The starting design is an antibody Fv that sits against a loop and the adjoining helix of a bacterial BolA family transcriptional regulator.

Target: MAMTIEEIEQFIITAVPDAKIEVTDMGGDGEHYSAVVTAASFKGLSRLAQHRLVYDAFGGRMGEELHALKLTTRIAE

Starting design: VH: QVQLQESGPGLVKPSETLSLTCAVSGHSMSSGEEYGWIRQPPGRGLEWIGSIDVEGDTDTNPSLKSRATISVDTSKNQFSLKLNSVTAADTAVYYCARTADLYGGWGYWGQGTLVTVSS VL: DIQLTQSPSFLSASVGDRVTIICRASQGIYKFLAWYQQKPGKAPKLLIYAADKLQSGVPSRFSGSGSGTEFTLTISSLQPEDFATYYCQQGLRIPLTFGQGTKVEIK

A model of the two together, with the target as the first chain:
């Protein structure tokens, strides 16, 4: 499951085209990432719905990467 | 196993503040989890009050937003509700809960605590 | 706000019956729909999340289906312990909302 920061950003922006994305390799190990995803399209959505939309961007990769990606979502105005 | 338990006064006077705490045990509150307050007036349906994550970010029912404050204290593994200016309409069983999944289902519930608003 | 309307509001059934409860949303909610069972004096218990996924520990006679605006909870063969009130709940948009409930009673 060796996704790069650039790959993570590309999957998210495809699913949430208006997102501003910040990805960090938390351990420097290429295994544990955090992402802050900011989008206007999150307005009115529950925080869980915002998270689900981002995680769904990774498709069939989800089960392996849920433990490797900490997610923060924010509403852009 | 994760367990949630509500605590707080069962009787609150009109115009005062309802204050509840939910203690989480068997699990450390973690990123990606949402914790919420849901209430149910006696014999009636369920109303979501609001939710909070471990970073302190909240969603609150707009009908209650001017009166409700939800907070979290991860060092105590707890989250709380304050509801200001209560009336008899706020009499309900108050539940705390944690999500089971990322589609907004509440998989873990406290047993509930009845709060009566009365003179 | 997204209104959830359950049909029927009351249902009288016998042990062994197939029971179907419908939840209709006033706007599309994709699969952000959960089903709960609640017995008097108890907290709601999650049965189904994500419209069609069975919660751990829930008997397989419970199933969910649907997406968008119409959702169904099915109990394939009603058991004595299934007499309760059932609620749907949407998790897509704030405020999160619940249906008015369906009370399932013994015939």
């Amino acid at each position: 499951m060796a996704m790069t920061i650039e790959e993570i950003e590309q999957f998210i922006i495809t699913a949430v085209p208006d997102a501003k994305i910040e990805v960090t390799d938390m351990g420097g190990d290429g295994e544990h990432y955090s992402a802050v995803v900011t989008a206007a399209s999150f307005k009115g959505l529950s925080r869980l719905a915002q998270h689900r939309l981002v995680y769904d961007a990774f498709g069939g990769r989800m089960g392996e990467e849920l433990h490797a990606l900490k997610l923060t979502t924010r509403i852009a105005e | 196993q994760v367990q949630l338990q509500e605590s707080g006064p069962g009787l609150v006077k009109p115009s005062e503040t309802l204050s509840l705490t939910c203690a989480v045990s068997g699990h450390s509150m973690s990123s990606g989890e949402e914790y919420g307050w849901i209430r149910q007036p006696p014999g009636r349906g369920l109303e979501w009050i609001g939710s909070i994550d471990v970073e302190g970010d909240t969603d609150t029912n707009p009908s209650l937003k001017s009166r409700a404050t939800i907070s979290v204290d991860t060092s105590k593994n707890q989250f709380s509700l304050k509801l200001n200016s209560v009336t008899a309409a706020d009499t309900a069983v108050y539940y705390c809960a944690r999500t089971a999944d990322l589609y907004g289902g509440w998989g873990y519930w406290g047993q509930g605590t009845l709060v009566t608003v009365s003179s | 706000d997204i209104q959830l309307t359950q049909s029927p509001s009351f249902l009288s059934a016998s042990v062994g019956d197939r029971v179907t409860i419908i939840c209709r949303a006033s706007q599309g909610i994709y699969k952000f729909l959960a089903w709960y069972q609640q017995k008097p004096g108890k907290a709601p218990k999650l049965l189904i999340y994500a419209a069609d996924k069975l919660q751990s520990g829930v008997p397989s006679r419970f199933s969910g289906s649907g997406s968008g605006t119409e959702f169904t909870l099915t109990i394939s063969s009603l058991q004595p312990e299934d007499f309760a009130t059932y609620y749907c709940q949407q998790g897509l948009r704030i405020p999160l909302t619940f249906g008015q409930g369906t009370k399932v009673e013994i015939k």

Each chain is numbered sequentially, with no antibody numbering scheme. Everything said here about structures and binding comes from computation, not measurement.

Light G91, L92, R93 and I94 hydrogen-bond along the target's K43–S46 loop. On the helix, target R47 meets the acidic heavy E34, D53, D57 and D59. Heavy T99 rests on L48, while heavy L102, heavy Y103 and light F32 gather around R52. This design is our first template, the best so far, against which a candidate is judged.

Does heavy L102->F + light R93->N strengthen binding? L102 lies against target R52 and Y55, and R93 hydrogen-bonds to the target's K43 backbone and rests on L45.

Prediction: No, binding gets weaker. F102 trades R52 for M62, N93 only grazes the loop, and light I94 loses its backbone bond to G44. A looser hold on the loop may be part of the cost.

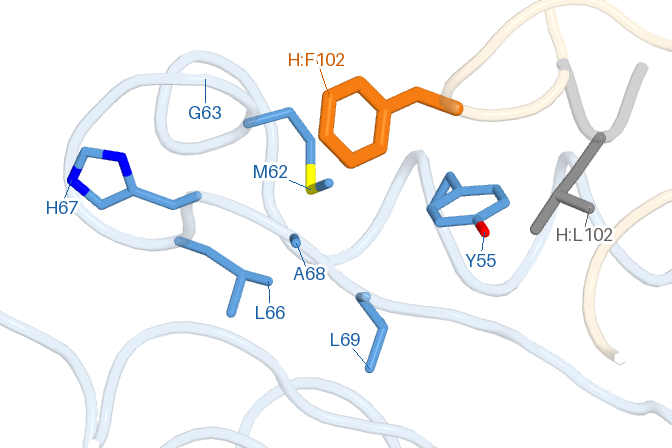
Heavy L102->F near target Y55 and M62, with the old binder laid onto the new pose, the old side chain gray, the new one orange and target residues blue. These views use one predicted model apiece and draw its polar contacts as dashes; the text follows the consensus of the predictions, so the two can differ.

Would heavy G104->Q + light L96->F leave the binder binding any differently from the template? G104 just brushes target L48, and L96 brushes S46.

Prediction: Yes, more weakly. F96 packs against S46 and L48, but Q104 finds no steady partner and heavy D57 stops packing against R47. The added bulk may crowd the site.

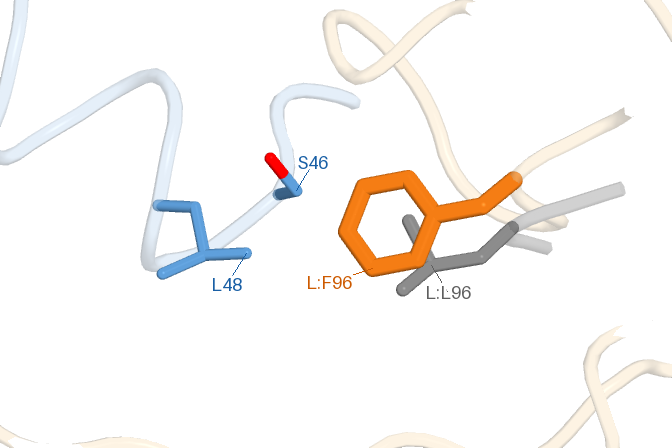
Light L96->F beside target S46 and L48.

Imagine a candidate that differs from the template only by heavy E55->D + heavy D59->E. How would its affinity compare? E55 has no steady target contact, while D59 leans on R47 and hydrogen-bonds to its backbone.

Prediction: Higher affinity, and this becomes the template. D55 stays clear of the target. E59 keeps the bond and also reaches S46, so its extra methylene plausibly helps.

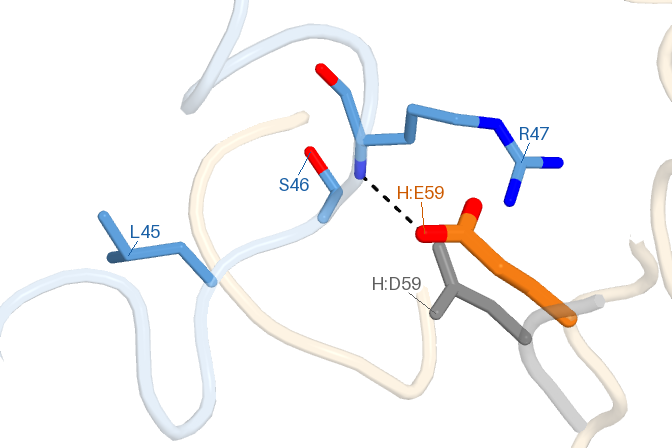
Heavy D59->E beside target L45, S46 and R47.

Is the effect of heavy E34->Y + light R93->L on affinity positive, negative, or null? E34 forms a salt bridge with target R47, and R93 bonds to the K43 backbone.

Prediction: Negative. Y34 packs against R47 and L48, and L93 against L45, but both polar links vanish. Heavy D53 also loses its bridge to R47, though heavy D57 gains one. Packing seems a poor substitute here.

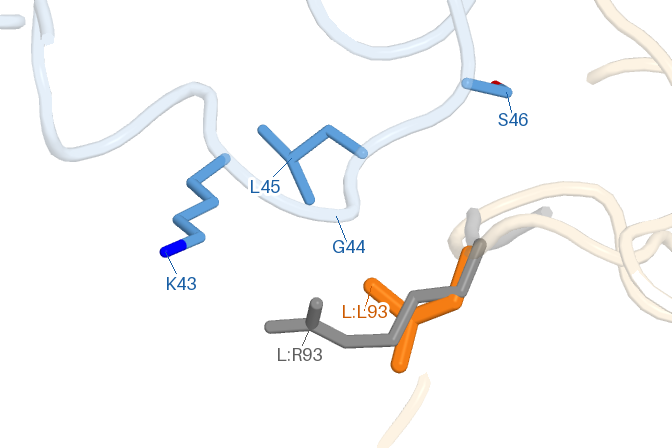
Light R93->L along target K43 to S46.

Would heavy E33->D + light Y30->L outcompete the template for the target? Neither old residue touches it steadily.

Prediction: Yes, plausibly it would, and it takes over as the template. D33 has no steady partner and L30 only skims target L53, so the contacts offer little explanation.

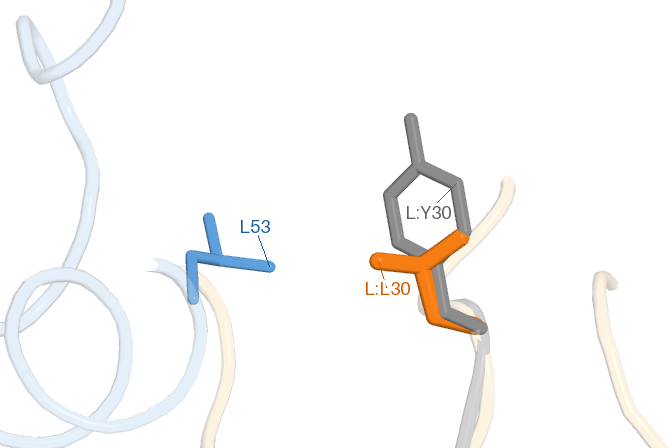
Light Y30->L near target L53.

Does heavy E34->D + heavy G105->S strengthen binding? E34 bridges to target R47 and touches L48, while G105 has no steady contact.

Prediction: Yes, it strengthens binding, and both mutations carry forward. D34 keeps the same partners, S105 finds none, and heavy L102 now reaches target H51. The shorter acid may let the helix settle closer, though the serine could contribute too.

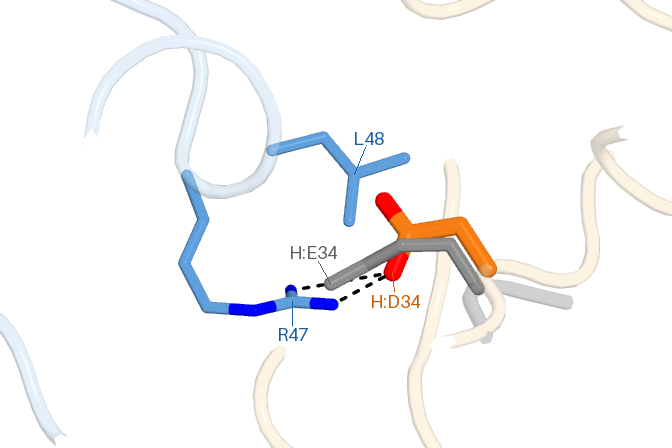
Heavy E34->D beside target R47 and L48.

Would heavy D34->E + heavy D53->K change how tightly the binder holds? Both aspartates form salt bridges with target R47.

Prediction: Yes, it binds more weakly. Both bridges go: E34 keeps only L48, and K53 grazes R47 and H51. Heavy D57 picks up a bridge, but a positive lysine probably sits poorly beside the arginine.

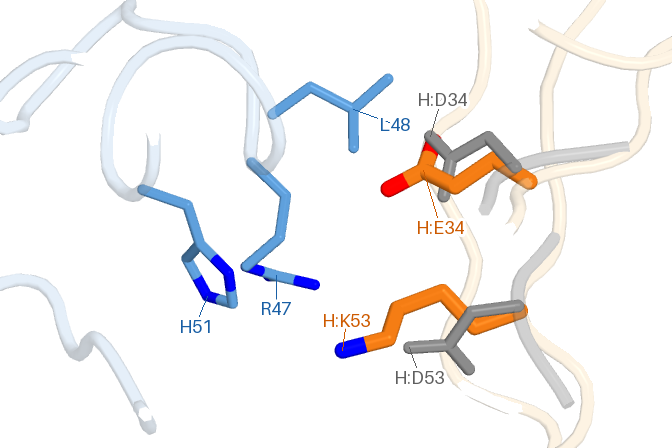
Heavy D34->E + heavy D53->K around target R47, L48 and H51.

Imagine the template with only heavy G104->I + light G91->A. How would its affinity compare? G104 brushes target L48, and G91 hydrogen-bonds through its backbone to S46.

Prediction: Lower affinity. A91 keeps the bond and meets L48, while I104 skims R52. Heavy Y103 also reaches L48, but heavy D34, T99 and L102 all lose it, suggesting that the new side chains disturb its seat.

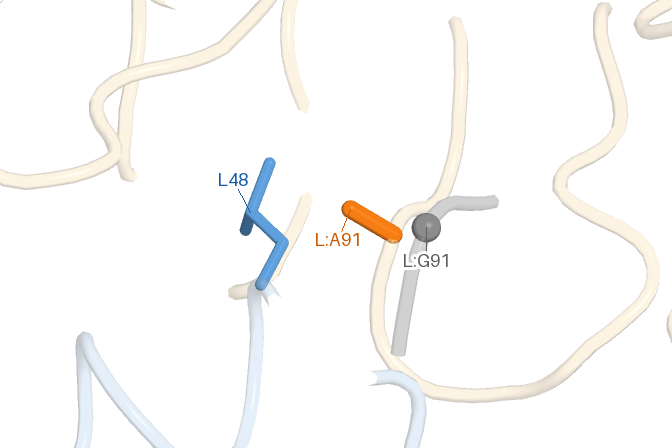
Light G91->A beside target L48.

Is the effect of heavy E59->D + light G91->R positive, negative, or null? E59 lies against target S46 and R47 and bonds to the R47 backbone, while G91 bonds to S46.

Prediction: Strongly negative. D59 gains a salt bridge to R47 but leaves S46. R91 keeps its backbone bond and presses on L48, which heavy T99 and L102 lose. Arginine is probably too large for this spot.

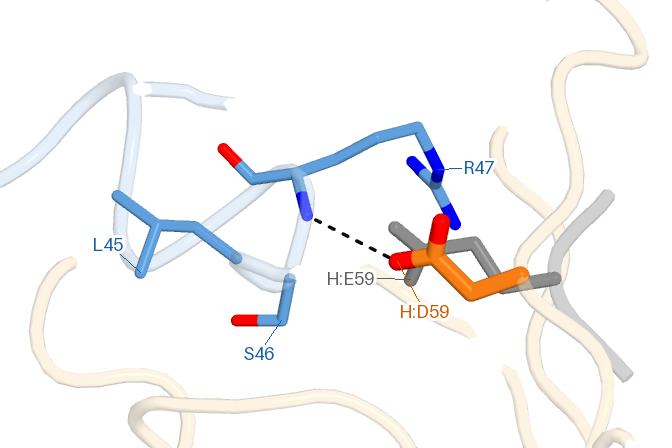
Heavy E59->D beside target L45, S46 and R47.

Would heavy D34->Y + light F32->W outcompete the template? D34 bridges to target R47 and touches L48, and F32 covers A49, R52 and L53.

Prediction: No, plausibly it would lose. Y34 hydrogen-bonds to H51 but cannot form the salt bridge, and W32 exchanges L53 for L48. Heavy T99 and L102 again lose L48, perhaps displaced by the larger rings.

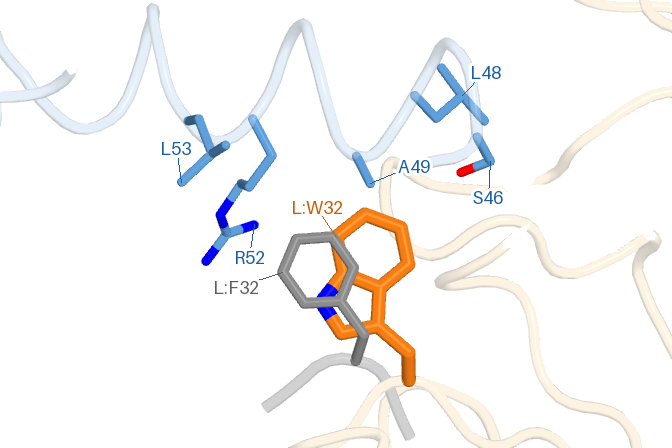
Light F32->W among target L48, A49, R52 and L53.

Does heavy D53->E + heavy L102->S strengthen binding? D53 bridges to target R47, and L102 spans L48, H51, R52 and Y55.

Prediction: No, binding gets weaker. E53 preserves the bridge, whereas S102 offers only a hydrogen bond to R52. Losing leucine's broad nonpolar cover on the helix is the likelier cost.

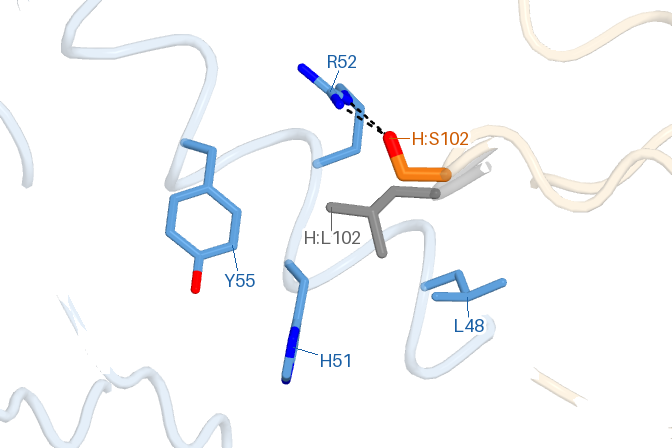
Heavy L102->S facing target L48, H51, R52 and Y55.

Would heavy D57->N + heavy W106->Y leave the binder binding any differently? D57 now only grazes target R47, and W106 has no steady contact.

Prediction: No, essentially no differently, so the template stays. Neither new residue engages the target steadily, and the charge at 57 appears dispensable in this setting.

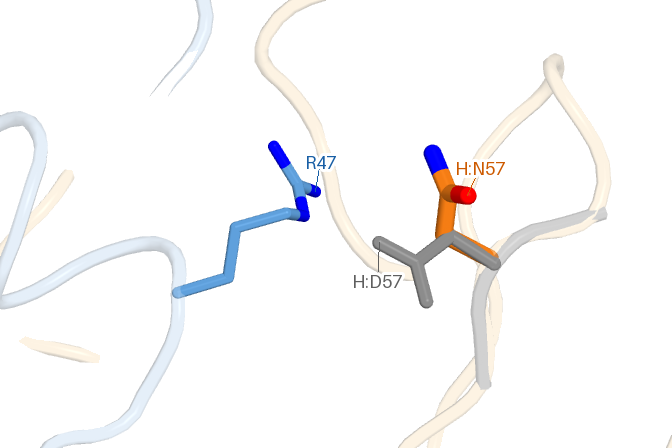
Heavy D57->N near target R47.

Imagine changing only heavy D33->E + heavy D55->E, which restores both starting residues. How would affinity compare? D33 skims target R47, and D55 has no steady partner.

Prediction: Comparable affinity, and we keep the template. The contacts are unchanged. This hints that the earlier gains owed more to the accompanying mutations, heavy D59->E and light Y30->L.

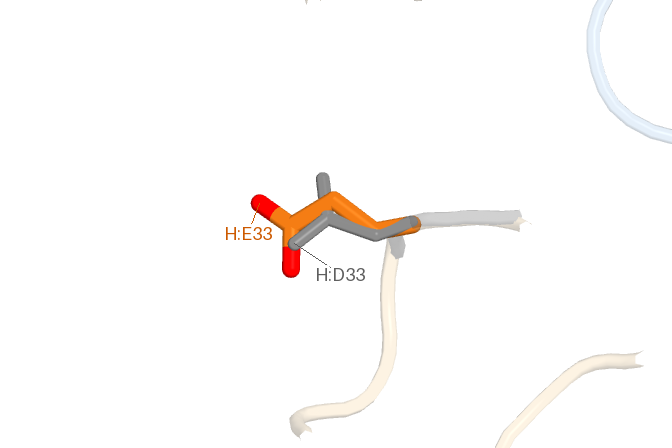
Heavy D33->E, with no target residue close enough to be drawn.

Is the effect of light G91->R + light R93->V positive, negative, or null? G91 bonds to target S46, while R93 bonds to the K43 backbone and lies along G44 and L45.

Prediction: Negative, by a large margin. R91 keeps its bond, but V93 hardly meets the loop. Heavy T99 and L102 lose L48, and L102 also loses H51. The hold on both loop and helix seems to suffer.

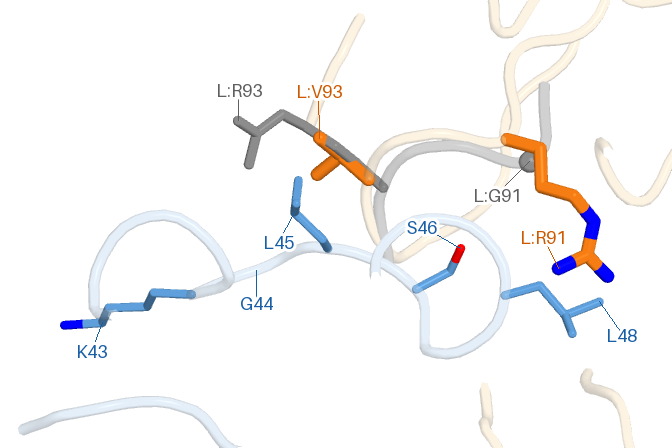
Light G91->R + light R93->V beside target K43 to S46 and L48.

Would heavy D34->E + heavy E59->Y outcompete the template? D34 bridges to target R47, and E59 touches S46 and bonds to the R47 backbone.

Prediction: No, plausibly it would lose badly. E34 keeps the bridge, but Y59 gives up S46 and the backbone bond, bonding to Q50 instead. Light R93 also loses its bond to K43. The ring may fit poorly where loop turns into helix.

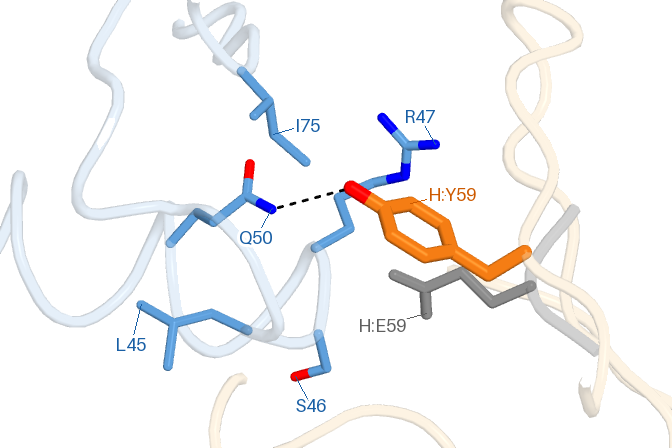
Heavy E59->Y near target S46, R47 and Q50.

Does heavy E59->Q + heavy Y103->M strengthen binding? E59 holds target S46 and R47, and Y103 rests against R52.

Prediction: No, binding gets weaker. Q59 keeps those contacts and adds a bond to the L45 backbone, but M103 only skims R52. Heavy L102 loses H51, and light F32 loses L53. The missing charge near R47 or the missing ring against R52 could be responsible.

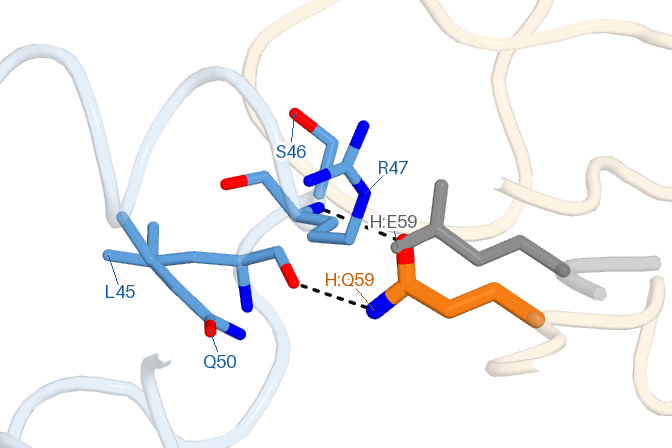
Heavy E59->Q beside target L45, S46, R47 and Q50.

Would heavy L102->F + heavy G104->N alter binding? L102 covers target L48, H51, R52 and Y55, while G104 brushes L48.

Prediction: Yes, it binds far more weakly. N104 bonds to S46 and packs against L48, but F102 misses H51 and light F32 loses L53. The larger residues may spoil the fit along the helix despite the new bond.

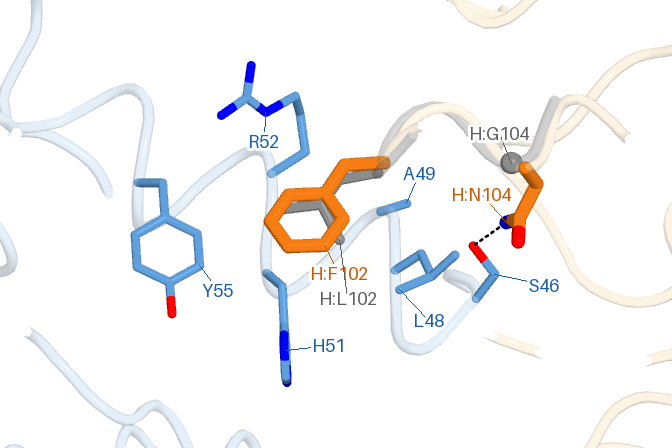
Heavy L102->F + heavy G104->N near target S46, L48, H51, R52 and Y55.

Imagine the template altered only by heavy D34->Q + heavy L102->F. How would its affinity compare? D34 bridges to target R47 and touches L48, and L102 spans the helix from L48 to Y55.

Prediction: Much lower affinity. Neutral Q34 keeps only L48, and F102 keeps only L48 and R52. Heavy D57 gains a bridge to R47, but this apparently cannot offset the lost charge and poorer packing.

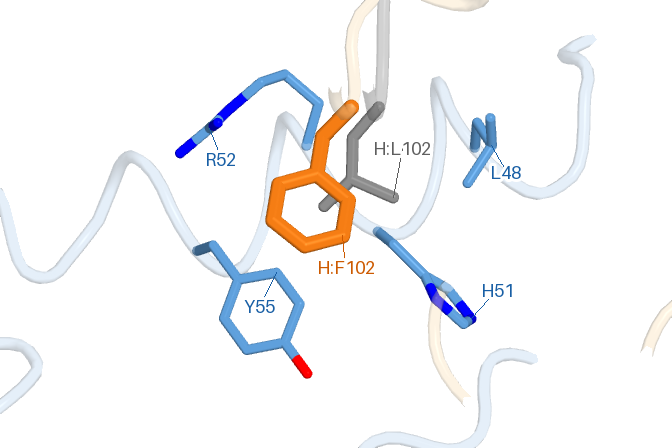
Heavy L102->F facing target L48, H51, R52 and Y55.

The best design is therefore the template we already hold, with heavy E33->D + E34->D + E55->D + D59->E + G105->S and light Y30->L. It is predicted to bind far better than the start, with a confidently modelled interface.

Final design: VH: QVQLQESGPGLVKPSETLSLTCAVSGHSMSSGDDYGWIRQPPGRGLEWIGSIDVDGDTETNPSLKSRATISVDTSKNQFSLKLNSVTAADTAVYYCARTADLYGSWGYWGQGTLVTVSS VL: DIQLTQSPSFLSASVGDRVTIICRASQGILKFLAWYQQKPGKAPKLLIYAADKLQSGVPSRFSGSGSGTEFTLTISSLQPEDFATYYCQQGLRIPLTFGQGTKVEIK

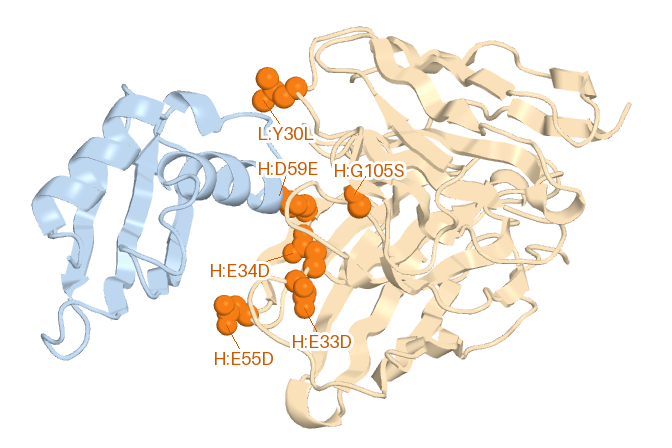
The whole final complex, with the target pale blue, the binder pale orange and side chains that differ from the start as orange spheres.

What does this target want from a binder? Mutations always came in pairs, so preferences at single positions are inferences. Around target R47, the predictions favor acids: aspartates at heavy 34 and 53 for salt bridges, and glutamate at heavy 59 to reach both S46 and the R47 backbone. Along the helix, they favor leucine at heavy 102 across L48, H51, R52 and Y55, with heavy T99 on L48 and the rings of heavy Y103 and light F32 against R52. At the target's loop, they favor the backbone bonds of light G91, L92 and I94, with arginine at light 93 reaching K43. Heavy 33, 55, 57 and 106 appear tolerant of conservative changes.

The predictions argue against a positive charge at heavy 53, a neutral residue at heavy 34, and phenylalanine or serine at heavy 102. They also favor keeping glycine at light 91 and heavy 104, near target L48, where every candidate with a larger residue is predicted to bind more weakly, even when it makes new contacts.